# A helical minibinder against Rickettsiella MlaB

The target is the MlaB subunit of a Rickettsiella phospholipid ABC transporter: MFQKRDGAYCLSGELSFDTVPRIWQQSQEALKDKAQSVVFDLAEVTQSDSSGVALLIAWTRSFHRQSRTIHFLHLPKQMLAIIQLAGLKNIVPIKI

The starting binder has 81 residues: MEDIEDFLQKLSEDELDDFDVRIIKRLLKNFKEEVEKSSEEDKEKVYRMKRNFLKNLFKQLEKIDGKDSKAFRAVVKELKS

Here is the predicted structure of the unmutated complex.
Amino acid sequence: MFQKRDGAYCLSGELSFDTVPRIWQQSQEALKDKAQSVVFDLAEVTQSDSSGVALLIAWTRSFHRQSRTIHFLHLPKQMLAIIQLAGLKNIVPIKI
Amino acid sequence: MEDIEDFLQKLSEDELDDFDVRIIKRLLKNFKEEVEKSSEEDKEKVYRMKRNFLKNLFKQLEKIDGKDSKAFRAVVKELKS
Repeated sequence: MFQKRDGAYCLSGELSFDTVPRIWQQSQEALKDKAQSVVFDLAEVTQSDSSGVALLIAWTRSFHRQSRTIHFLHLPKQMLAIIQLAGLKNIVPIKI
Repeated sequence: MEDIEDFLQKLSEDELDDFDVRIIKRLLKNFKEEVEKSSEEDKEKVYRMKRNFLKNLFKQLEKIDGKDSKAFRAVVKELKS
């Protein structure tokens, strides 16, 4: 699930091969506001795999093409570990 | 795997989006390093696990936003074998 709350975009639920395409589409509608700097809060993500990582890469890539800034907050420990083990720490903009 | 080094060389010579190439190089170089540091007994298992992870990652990425990326398409084709 993807919702805007208090100036951040909140992601929740399972990130899987089946759910990520819908979440991606929902985000594209919500991001039409053209804000230069955007924050994604992942505190309520319950499960993730390679598809969740792909989603973060896709958002990072999209914002890079638009010269916009994106940051991800509160990644679940499992997601953070996957990103670090895959060598993506310097590509995916994560804030603690 | 020697094919990864050949693929990375070819990728650098193509006219491709620089950011996409950087993502691919980071992931594949990390993959090679993880396999190389595995014990000889575990190498094949680690290779298969990491390859499947990357295959699924790039397939998902191509599906949602990477269809127009020559670099992402090339990686997906390389990992299908």

The site centers on a target helix running through Ser50, Ala54, Ile57, Ala58 and Arg61. Phe17, Val20, Pro21 and Trp24 lie on one flank, and Leu85 through Ile91 on the other. The binder meets this surface mainly with its second and third helices.

All structures and binding effects described here are computed, and none has been measured. Each design is compared with the parent, the best design so far. Substituted residues always belong to the binder, and the residues they contact belong to the target.

## p.Leu57Phe + p.Gln60Ala + p.Asp65Leu + p.Phe72Tyr

Leu57 rests on the target's central helix, and Gln60 on target Phe17, Val20, Ser51 and Ala54. Asp65 forms a salt bridge with target Arg61, which Phe72 also touches. Computed binding is essentially unchanged, so the starting design remains the parent. Phe57 additionally reaches target Leu88, but Ala60 covers less surface and Leu65 gives up the salt bridge. Gains and losses may cancel.

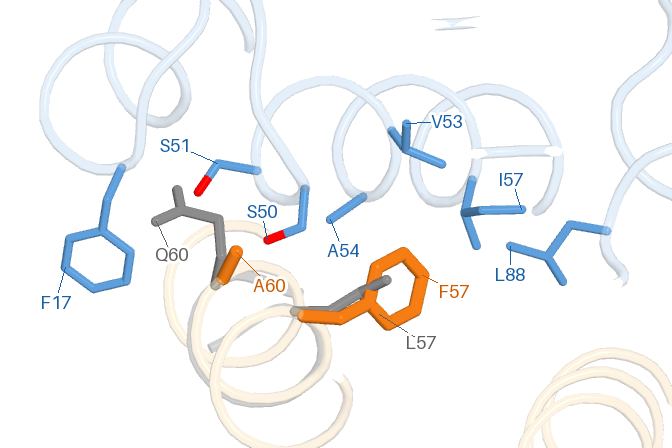
p.Leu57Phe and p.Gln60Ala near target Phe17, Ala54 and Leu88, with old side chains gray, new ones orange and target residues blue. In every panel, a dashed line is a polar contact in that particular model; some don't hold up in repeat predictions, and the text doesn't count them.

## p.Asp20Val + p.Arg26His + p.Leu27Ile + p.Leu57Lys

Asp20 pairs with target Arg61, Arg26 hydrogen-bonds to the Gly87 backbone, Leu27 meets Ala86 and Leu88, and Leu57 covers Val53, Ala54 and Ile57. The design is predicted to bind far more weakly, and no reliable complex emerges. Placing a charged lysine on nonpolar surface is a plausible cause, as is losing the salt bridge.

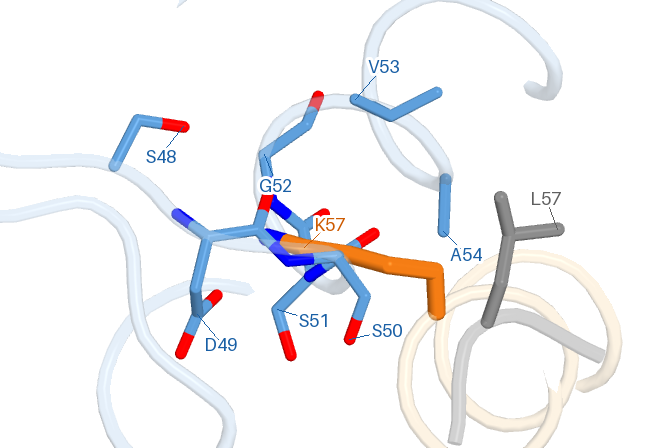
p.Leu57Lys near target Ser50, Val53 and Ala54, with the variant overlaid on the parent's pose.

## p.Glu2Arg + p.Leu57Phe + p.Ile64Met + p.Asp65Leu

Glu2 makes no lasting contact, while Leu57 lies on the central helix. Ile64 sits among target Val20, Pro21, Trp24, Leu55 and Ala58, and Asp65 touches Trp24 and Arg61. Computed binding goes up, and this design becomes the parent.

Phe57 again reaches target Leu88, Met64 trades Pro21 for Ala54, and Leu65 lies against Arg61. Arg2 stays off the interface. The first design also carried Phe57 and Leu65, without a net gain, so the flexible methionine may fit this hollow better, although the designs differ elsewhere too.

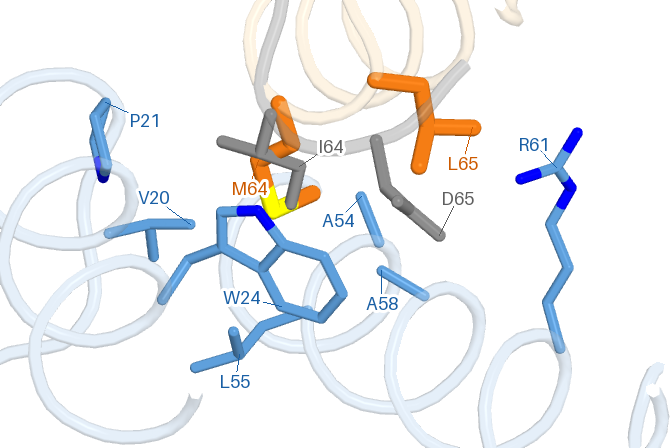
p.Ile64Met and p.Asp65Leu beside target Val20, Trp24, Ala54 and Arg61.

## p.Asn30Ala + p.Gln60Ala

Asn30 hydrogen-bonds to the backbone of target Leu85 and Ala86. In this parent, Gln60 bonds to Ser51 and the Phe17 backbone. The predicted effect is neutral, and the parent stays. Both alanines retain some packing, and binder Asn56 gains hydrogen bonds to target Asp49 and Ser50. The lost bonds may be worth little, since water competes for exposed polar groups, or the new ones may compensate.

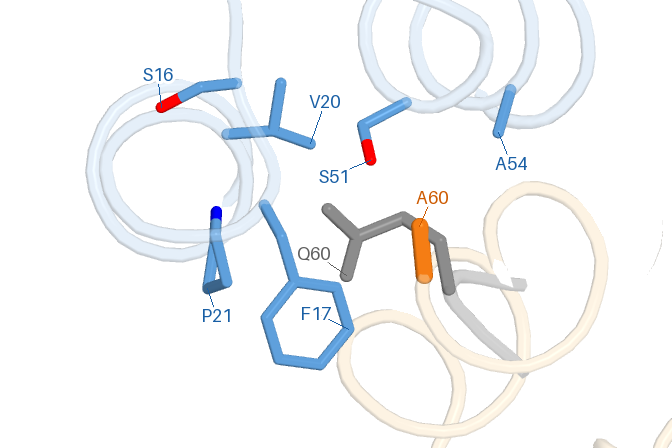
p.Gln60Ala near target Phe17, Val20 and Ser51.

## p.Arg22Lys + p.Gln60Ile

Arg22 has no steady partner, whereas Gln60 both packs and hydrogen-bonds around target Phe17 and Ser51. Predicted binding holds level, and neither substitution is kept. Lys22 touches target Ile91, and Ile60 preserves most of the glutamine's packing without its bonds. Position 60 appears not to need a polar group.

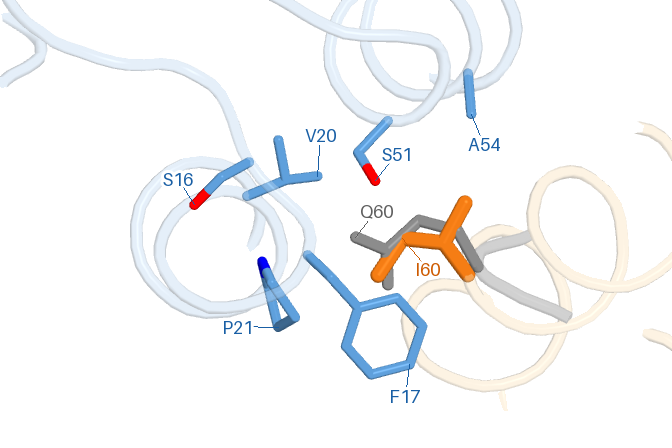
p.Gln60Ile beside target Phe17, Val20, Pro21 and Ser51.

## p.Phe19Tyr + p.Phe53Leu + p.Phe57His + p.Lys63Arg

Phe19 lies against target Thr60, Arg61, His64 and Ile91, and Phe53 against Ser50, Ile82 and Ala86. Phe57 spans Val53 to Leu88, while Lys63 meets Phe17 and Pro21. Computed binding goes down sharply. Every new side chain touches less, and His57 keeps only Val53. A smaller, polar ring probably covers this hydrophobic patch poorly, though the loss may be shared.

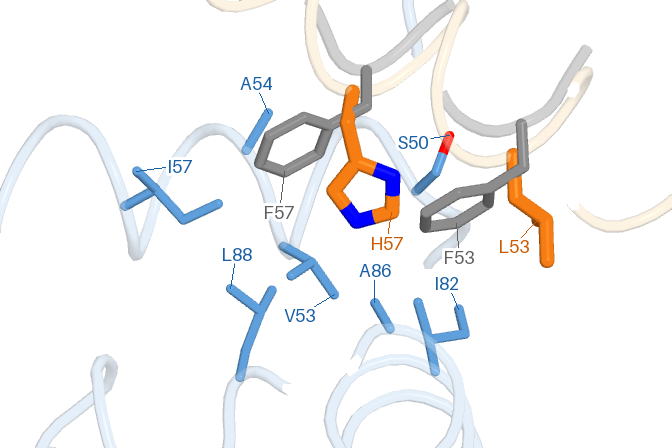
p.Phe57His and p.Phe53Leu near target Val53, Ile57, Ile82 and Leu88.

## p.Phe19Asp + p.Asp20Gln + p.Leu65Pro + p.Asp68Asn

Phe19, Asp20, Leu65 and Asp68 all contact target Arg61, the aspartates through salt bridges, and Asp68 also pairs with Arg65. The predicted effect is strongly negative, with no dependable binding pose. The design strips an aromatic ring and the existing ion pairs from one region, and proline may also distort the third helix.

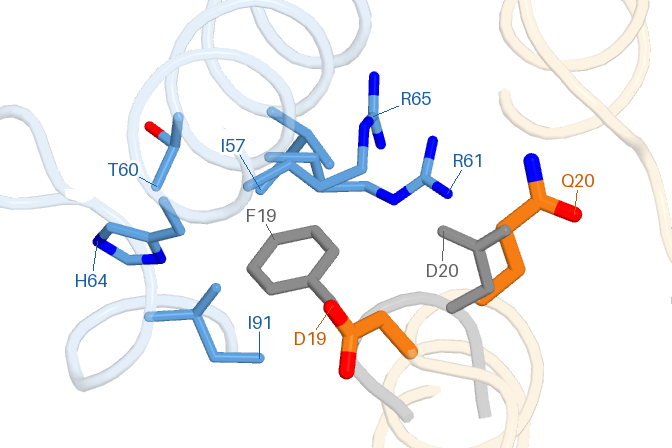
p.Phe19Asp and p.Asp20Gln near target Arg61, His64 and Arg65.

## p.Asp20Glu + p.Met64Gln

Asp20 pairs with target Arg61, and Met64 fills the hollow formed by Val20, Trp24, Ala54, Leu55 and Ala58. This design is predicted to bind much more weakly. Glu20 preserves the salt bridge, but Gln64 touches only Val20, making it the likelier cause. Glutamine resembles methionine in length, yet its amide is costly to bury among nonpolar groups.

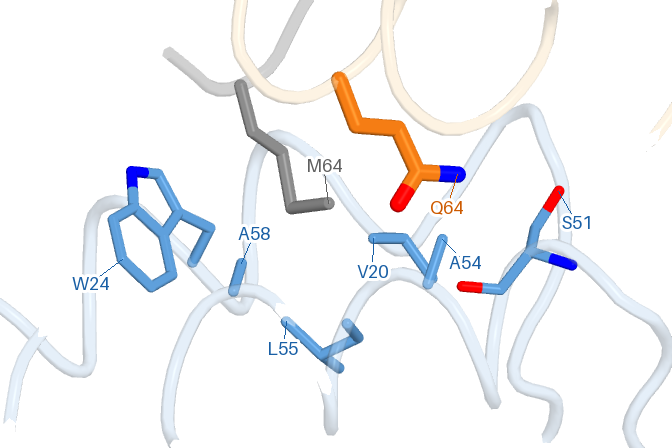
p.Met64Gln by target Val20, Trp24, Leu55 and Ala58.

## p.Asp17Glu + p.Arg22Phe + p.Asn56Ser + p.Phe72Trp

Asp17 forms a salt bridge with target Arg65. Arg22 is free, while Asn56 and Phe72 only graze Ser50 and Arg61, respectively. Computed binding drops steeply. Phe22 gains target Ile91 and Ser56 bonds to Ser50, but Glu17 loses the salt bridge and binder Phe57 leaves Leu88. These modest changes do not readily explain so large a fall.

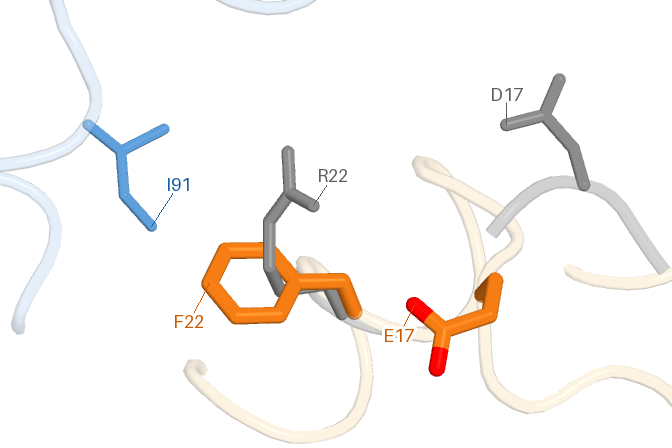
p.Asp17Glu and p.Arg22Phe with target Ile91, the old binder overlaid on the new pose.

## p.Phe19Glu + p.Asn30Trp

Phe19 reaches from target Thr60, Arg61 and His64 across to Ile91, and Asn30 bonds to the backbone at Leu85 and Ala86. The predicted effect is negative. Glu19 hydrogen-bonds to His64 but gives up Thr60 and Ile91. Trp30 rests on Leu85 and Ala86, while binder Leu27 and Phe53 lose Ala86 and Phe57 loses Leu88. The bulky indole may push its neighbors away, adding to the loss of the phenyl ring.

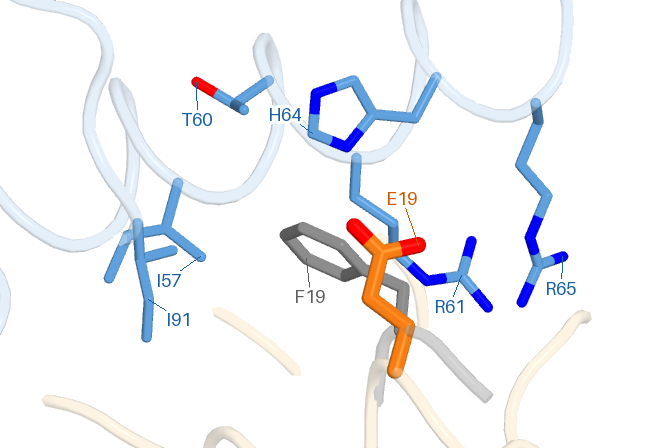
p.Phe19Glu near target Thr60, Arg61, His64 and Ile91.

## p.Leu61Tyr + p.Phe72Tyr

Leu61 sits on target Ala54, Ile57 and Ala58, and Phe72 brushes Arg61. Computed binding goes down by a wide margin. Tyr61 loses Ala54, binder Phe57 loses Leu88, and binder Asp68 separates from Arg61. Tyr72 also appeared in the neutral first design, so suspicion falls on Tyr61, probably too large for this close approach of helices.

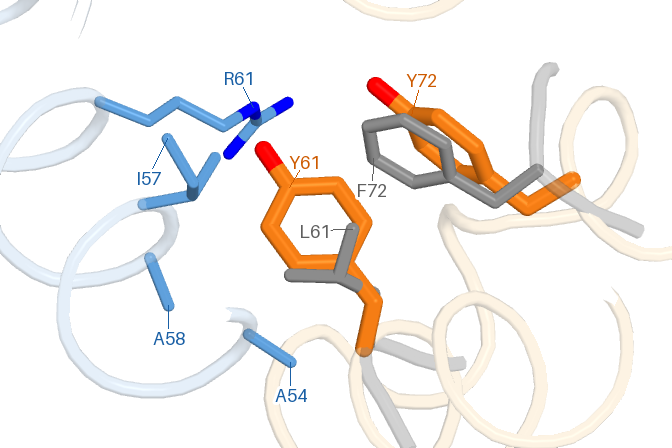
p.Leu61Tyr and p.Phe72Tyr by target Ala54, Ile57, Ala58 and Arg61.

## p.Arg26Leu + p.Glu34Leu + p.Gln60Phe + p.Leu65Gln

Arg26 bonds to the target Gly87 backbone, and Glu34 skims Leu85. Gln60 nestles by Phe17 and Ser51, and Leu65 lies against Arg61. Predicted binding is much weaker. Leu26 loses the backbone bond, Leu34 packs against Leu85, and Gln65 bonds to Arg61. Phe60 retains only Ala54, and binder Met64 loses Val20, suggesting that a rigid ring fits badly where alanine and isoleucine are tolerated.

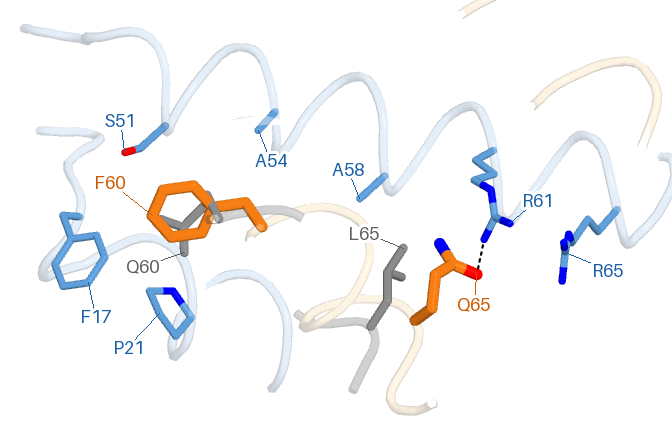
p.Gln60Phe and p.Leu65Gln near target Phe17, Ala54 and Arg61.

## p.Phe7Ile + p.Gln60Ala + p.Met64Ile + p.Leu65Glu

Phe7 is away from the interface, Gln60 and Met64 occupy the flank around target Val20, and Leu65 touches Arg61. The design is predicted to bind more weakly. Glu65 forms salt bridges with target Arg61 and Arg65, but binder Asp17 loses its own, and Ile64 misses Ala58. With Ala60 tolerated earlier, the result is consistent with a preference for Met64 and Leu65, though Ile7 could also disturb the fold.

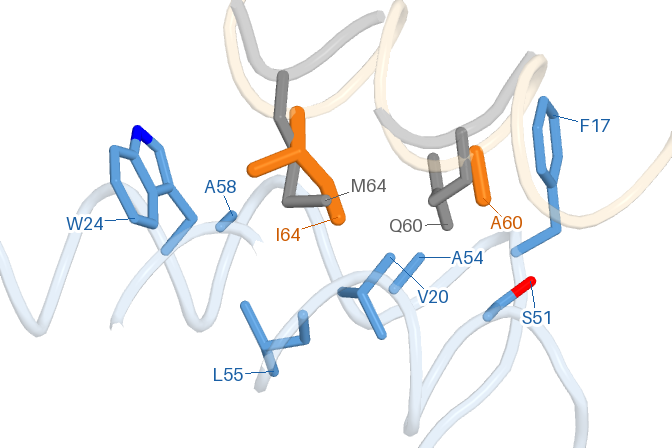
p.Met64Ile and p.Gln60Ala near target Phe17, Trp24 and Ala58.

## p.Leu27Met + p.Gln60Met

Leu27 contacts target Ala86 and Leu88, and Gln60 contacts Phe17, Val20, Pro21, Ser51 and Ala54. The predicted effect is positive, and both substitutions enter the new parent. Met27 keeps only Leu88, while Met60 reproduces the glutamine's packing without its hydrogen bonds. An unbranched nonpolar chain may fill the same space at a lower cost in shed water, but neither methionine is tested alone.

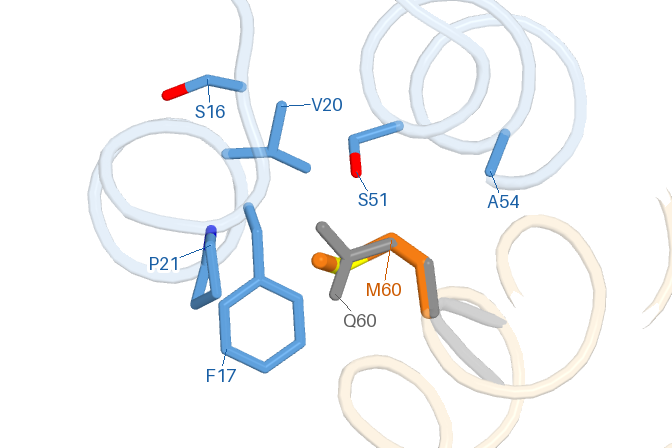
p.Gln60Met among target Phe17, Val20, Pro21, Ser51 and Ala54.

## p.Phe19Arg + p.Met60Val + p.Met64Tyr + p.Phe72Leu

Phe19 and Phe72 touch target Arg61, and the methionines cover the flank around Val20 and Ala54. Computed binding falls drastically, and the model finds no convincing pose. Arg19 would bring positive charge close to Arg61, and Tyr64 may overfill the hollow by Trp24. Either could be responsible.

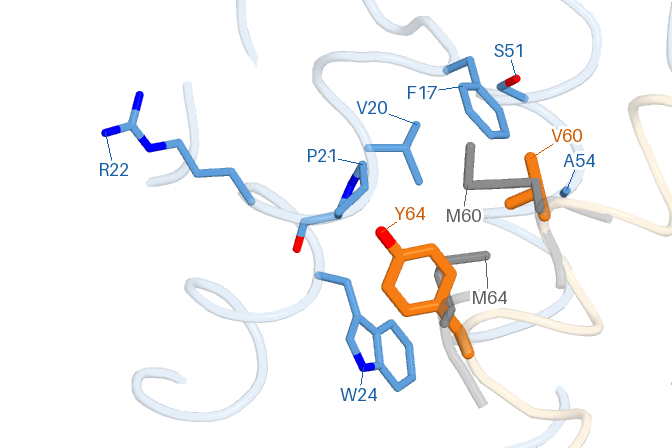
p.Met60Val and p.Met64Tyr near target Phe17, Val20, Trp24 and Ala54.

## p.Arg22Leu + p.Arg26Ser

Arg22 grazes target Ile91, and Arg26 lies over Gly87 and Ile91. The design is predicted to bind about as tightly as the parent, which is retained. Leu22 remains marginal, Ser26 bonds to the Gly87 backbone, and binder Asp20 gains a salt bridge with target Arg65. Neither arginine seems essential at this rim.

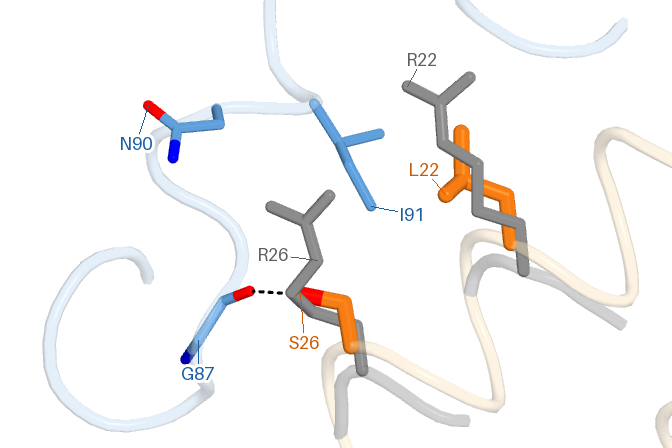
p.Arg26Ser and p.Arg22Leu beside target Gly87, Asn90 and Ile91.

## p.Ile23Leu + p.Arg26Asp + p.Asn30Ser + p.Phe53His

Ile23 touches target Ile57, Leu88 and Ile91. Arg26 and Asn30 follow the stretch from Leu85 to Ile91, and Phe53 meets Ser50, Ile82 and Ala86. Computed binding hardly moves, so the parent stands. Leu23 keeps both isoleucine contacts, Asp26 touches Ile91, and Ser30 preserves the Leu85 bond. His53 makes no steady contact, suggesting that Phe53 contributes less than its packing implies, although a new bond from binder Arg22 to the target Asn90 backbone may compensate.

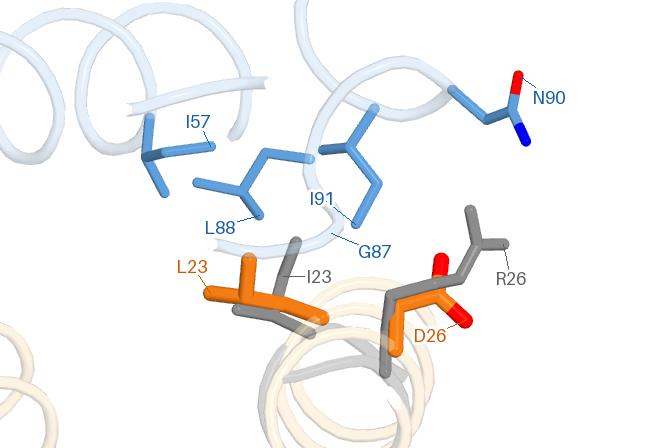
p.Ile23Leu and p.Arg26Asp near target Ile57, Leu88 and Ile91.

## p.Asp20Tyr + p.Leu61Trp + p.Leu65Ile + p.Asp68Arg

Asp20 and Asp68 pair with target Arg61, Leu61 sits on the central helix, and Leu65 touches Trp24 and Arg61. The predicted effect is large and negative. Tyr20 offers only a hydrogen bond in place of the ion pair, Arg68 brings like charge near Arg61, and Ile65 loses contact. Trp61 bonds to the Ala54 backbone but leaves Ala58, and binder Phe57 again loses Leu88. Repulsion and crowding probably combine.

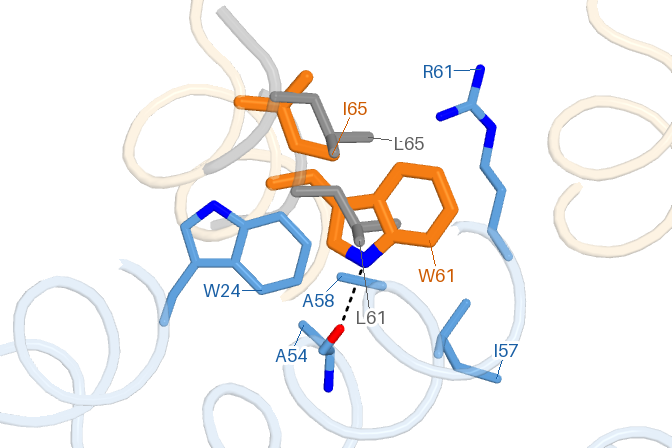
p.Leu61Trp and p.Leu65Ile near target Trp24, Ala54, Ala58 and Arg61.

## p.Asp20Ser + p.Met27Ala + p.Phe57Tyr + p.Leu61Tyr

Asp20 pairs with target Arg61, Met27 and Phe57 share Leu88, and Leu61 covers Ala54, Ile57 and Ala58. Predicted binding goes down heavily. Ser20 and Tyr61 only skim Arg61, neither Ala27 nor Tyr57 reaches Leu88, and binder Asp68 loses its salt bridges. The result again suggests that position 61 has no room for a ring, though the other substitutions may contribute.

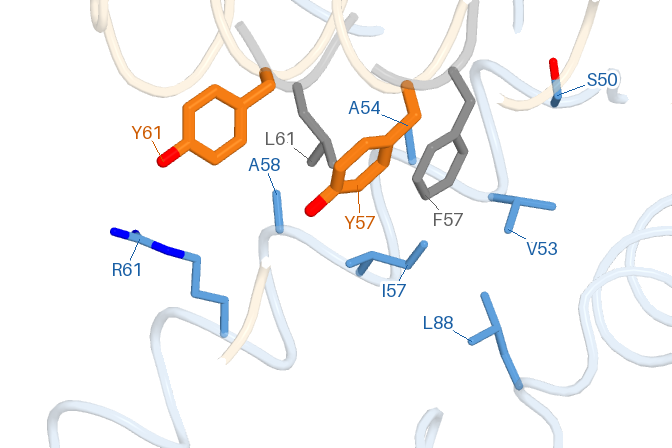
p.Phe57Tyr and p.Leu61Tyr near target Ala54, Ile57, Arg61 and Leu88.

## What the target asks of a binder

The best design carries p.Glu2Arg + p.Leu27Met + p.Leu57Phe + p.Gln60Met + p.Ile64Met + p.Asp65Leu. It is predicted to bind far more tightly than the starting design, with a confidently modelled interface.

Its sequence is: MRDIEDFLQKLSEDELDDFDVRIIKRMLKNFKEEVEKSSEEDKEKVYRMKRNFLKNFFKMLEKMLGKDSKAFRAVVKELKS

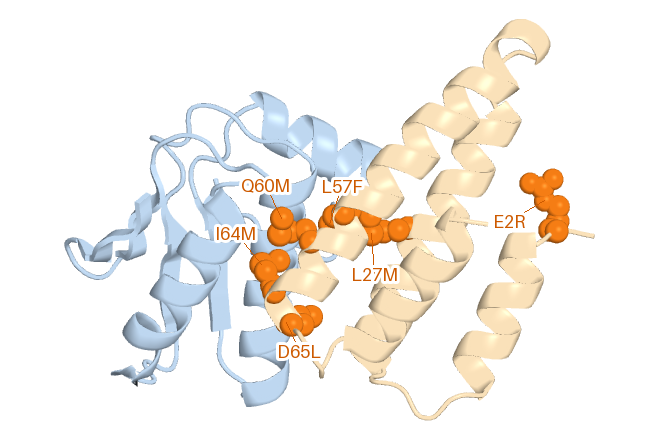
The final complex, with the target pale blue, the binder pale orange and side chains that differ from the start as orange spheres.

The predictions favor a closely fitted nonpolar face on the binder's third helix. Phe57 spans target Val53 to Leu88, a compact Leu61 sits over Ala54 and Ala58, and flexible methionines at 60 and 64 fill the flank from Phe17 to Trp24, with Leu65 alongside. On the second helix, Phe19 covers target Thr60, Arg61 and His64, while aliphatic residues at 23 and 27 meet Ile57, Leu88 and Ile91. Binder Asp17, Asp20 and Asp68 complement target Arg61 and Arg65. Binder positions 22, 26, 30 and 53 appear more forgiving.

The predictions disfavor polar side chains at binder positions 57 and 64, aromatic rings at 60, 61 and 64, charge in place of Phe19, and positive charge near the target's arginines. These preferences are inferred from grouped substitutions, but the pattern recurs: a new hydrogen bond or salt bridge seldom makes up for disturbed packing at the center.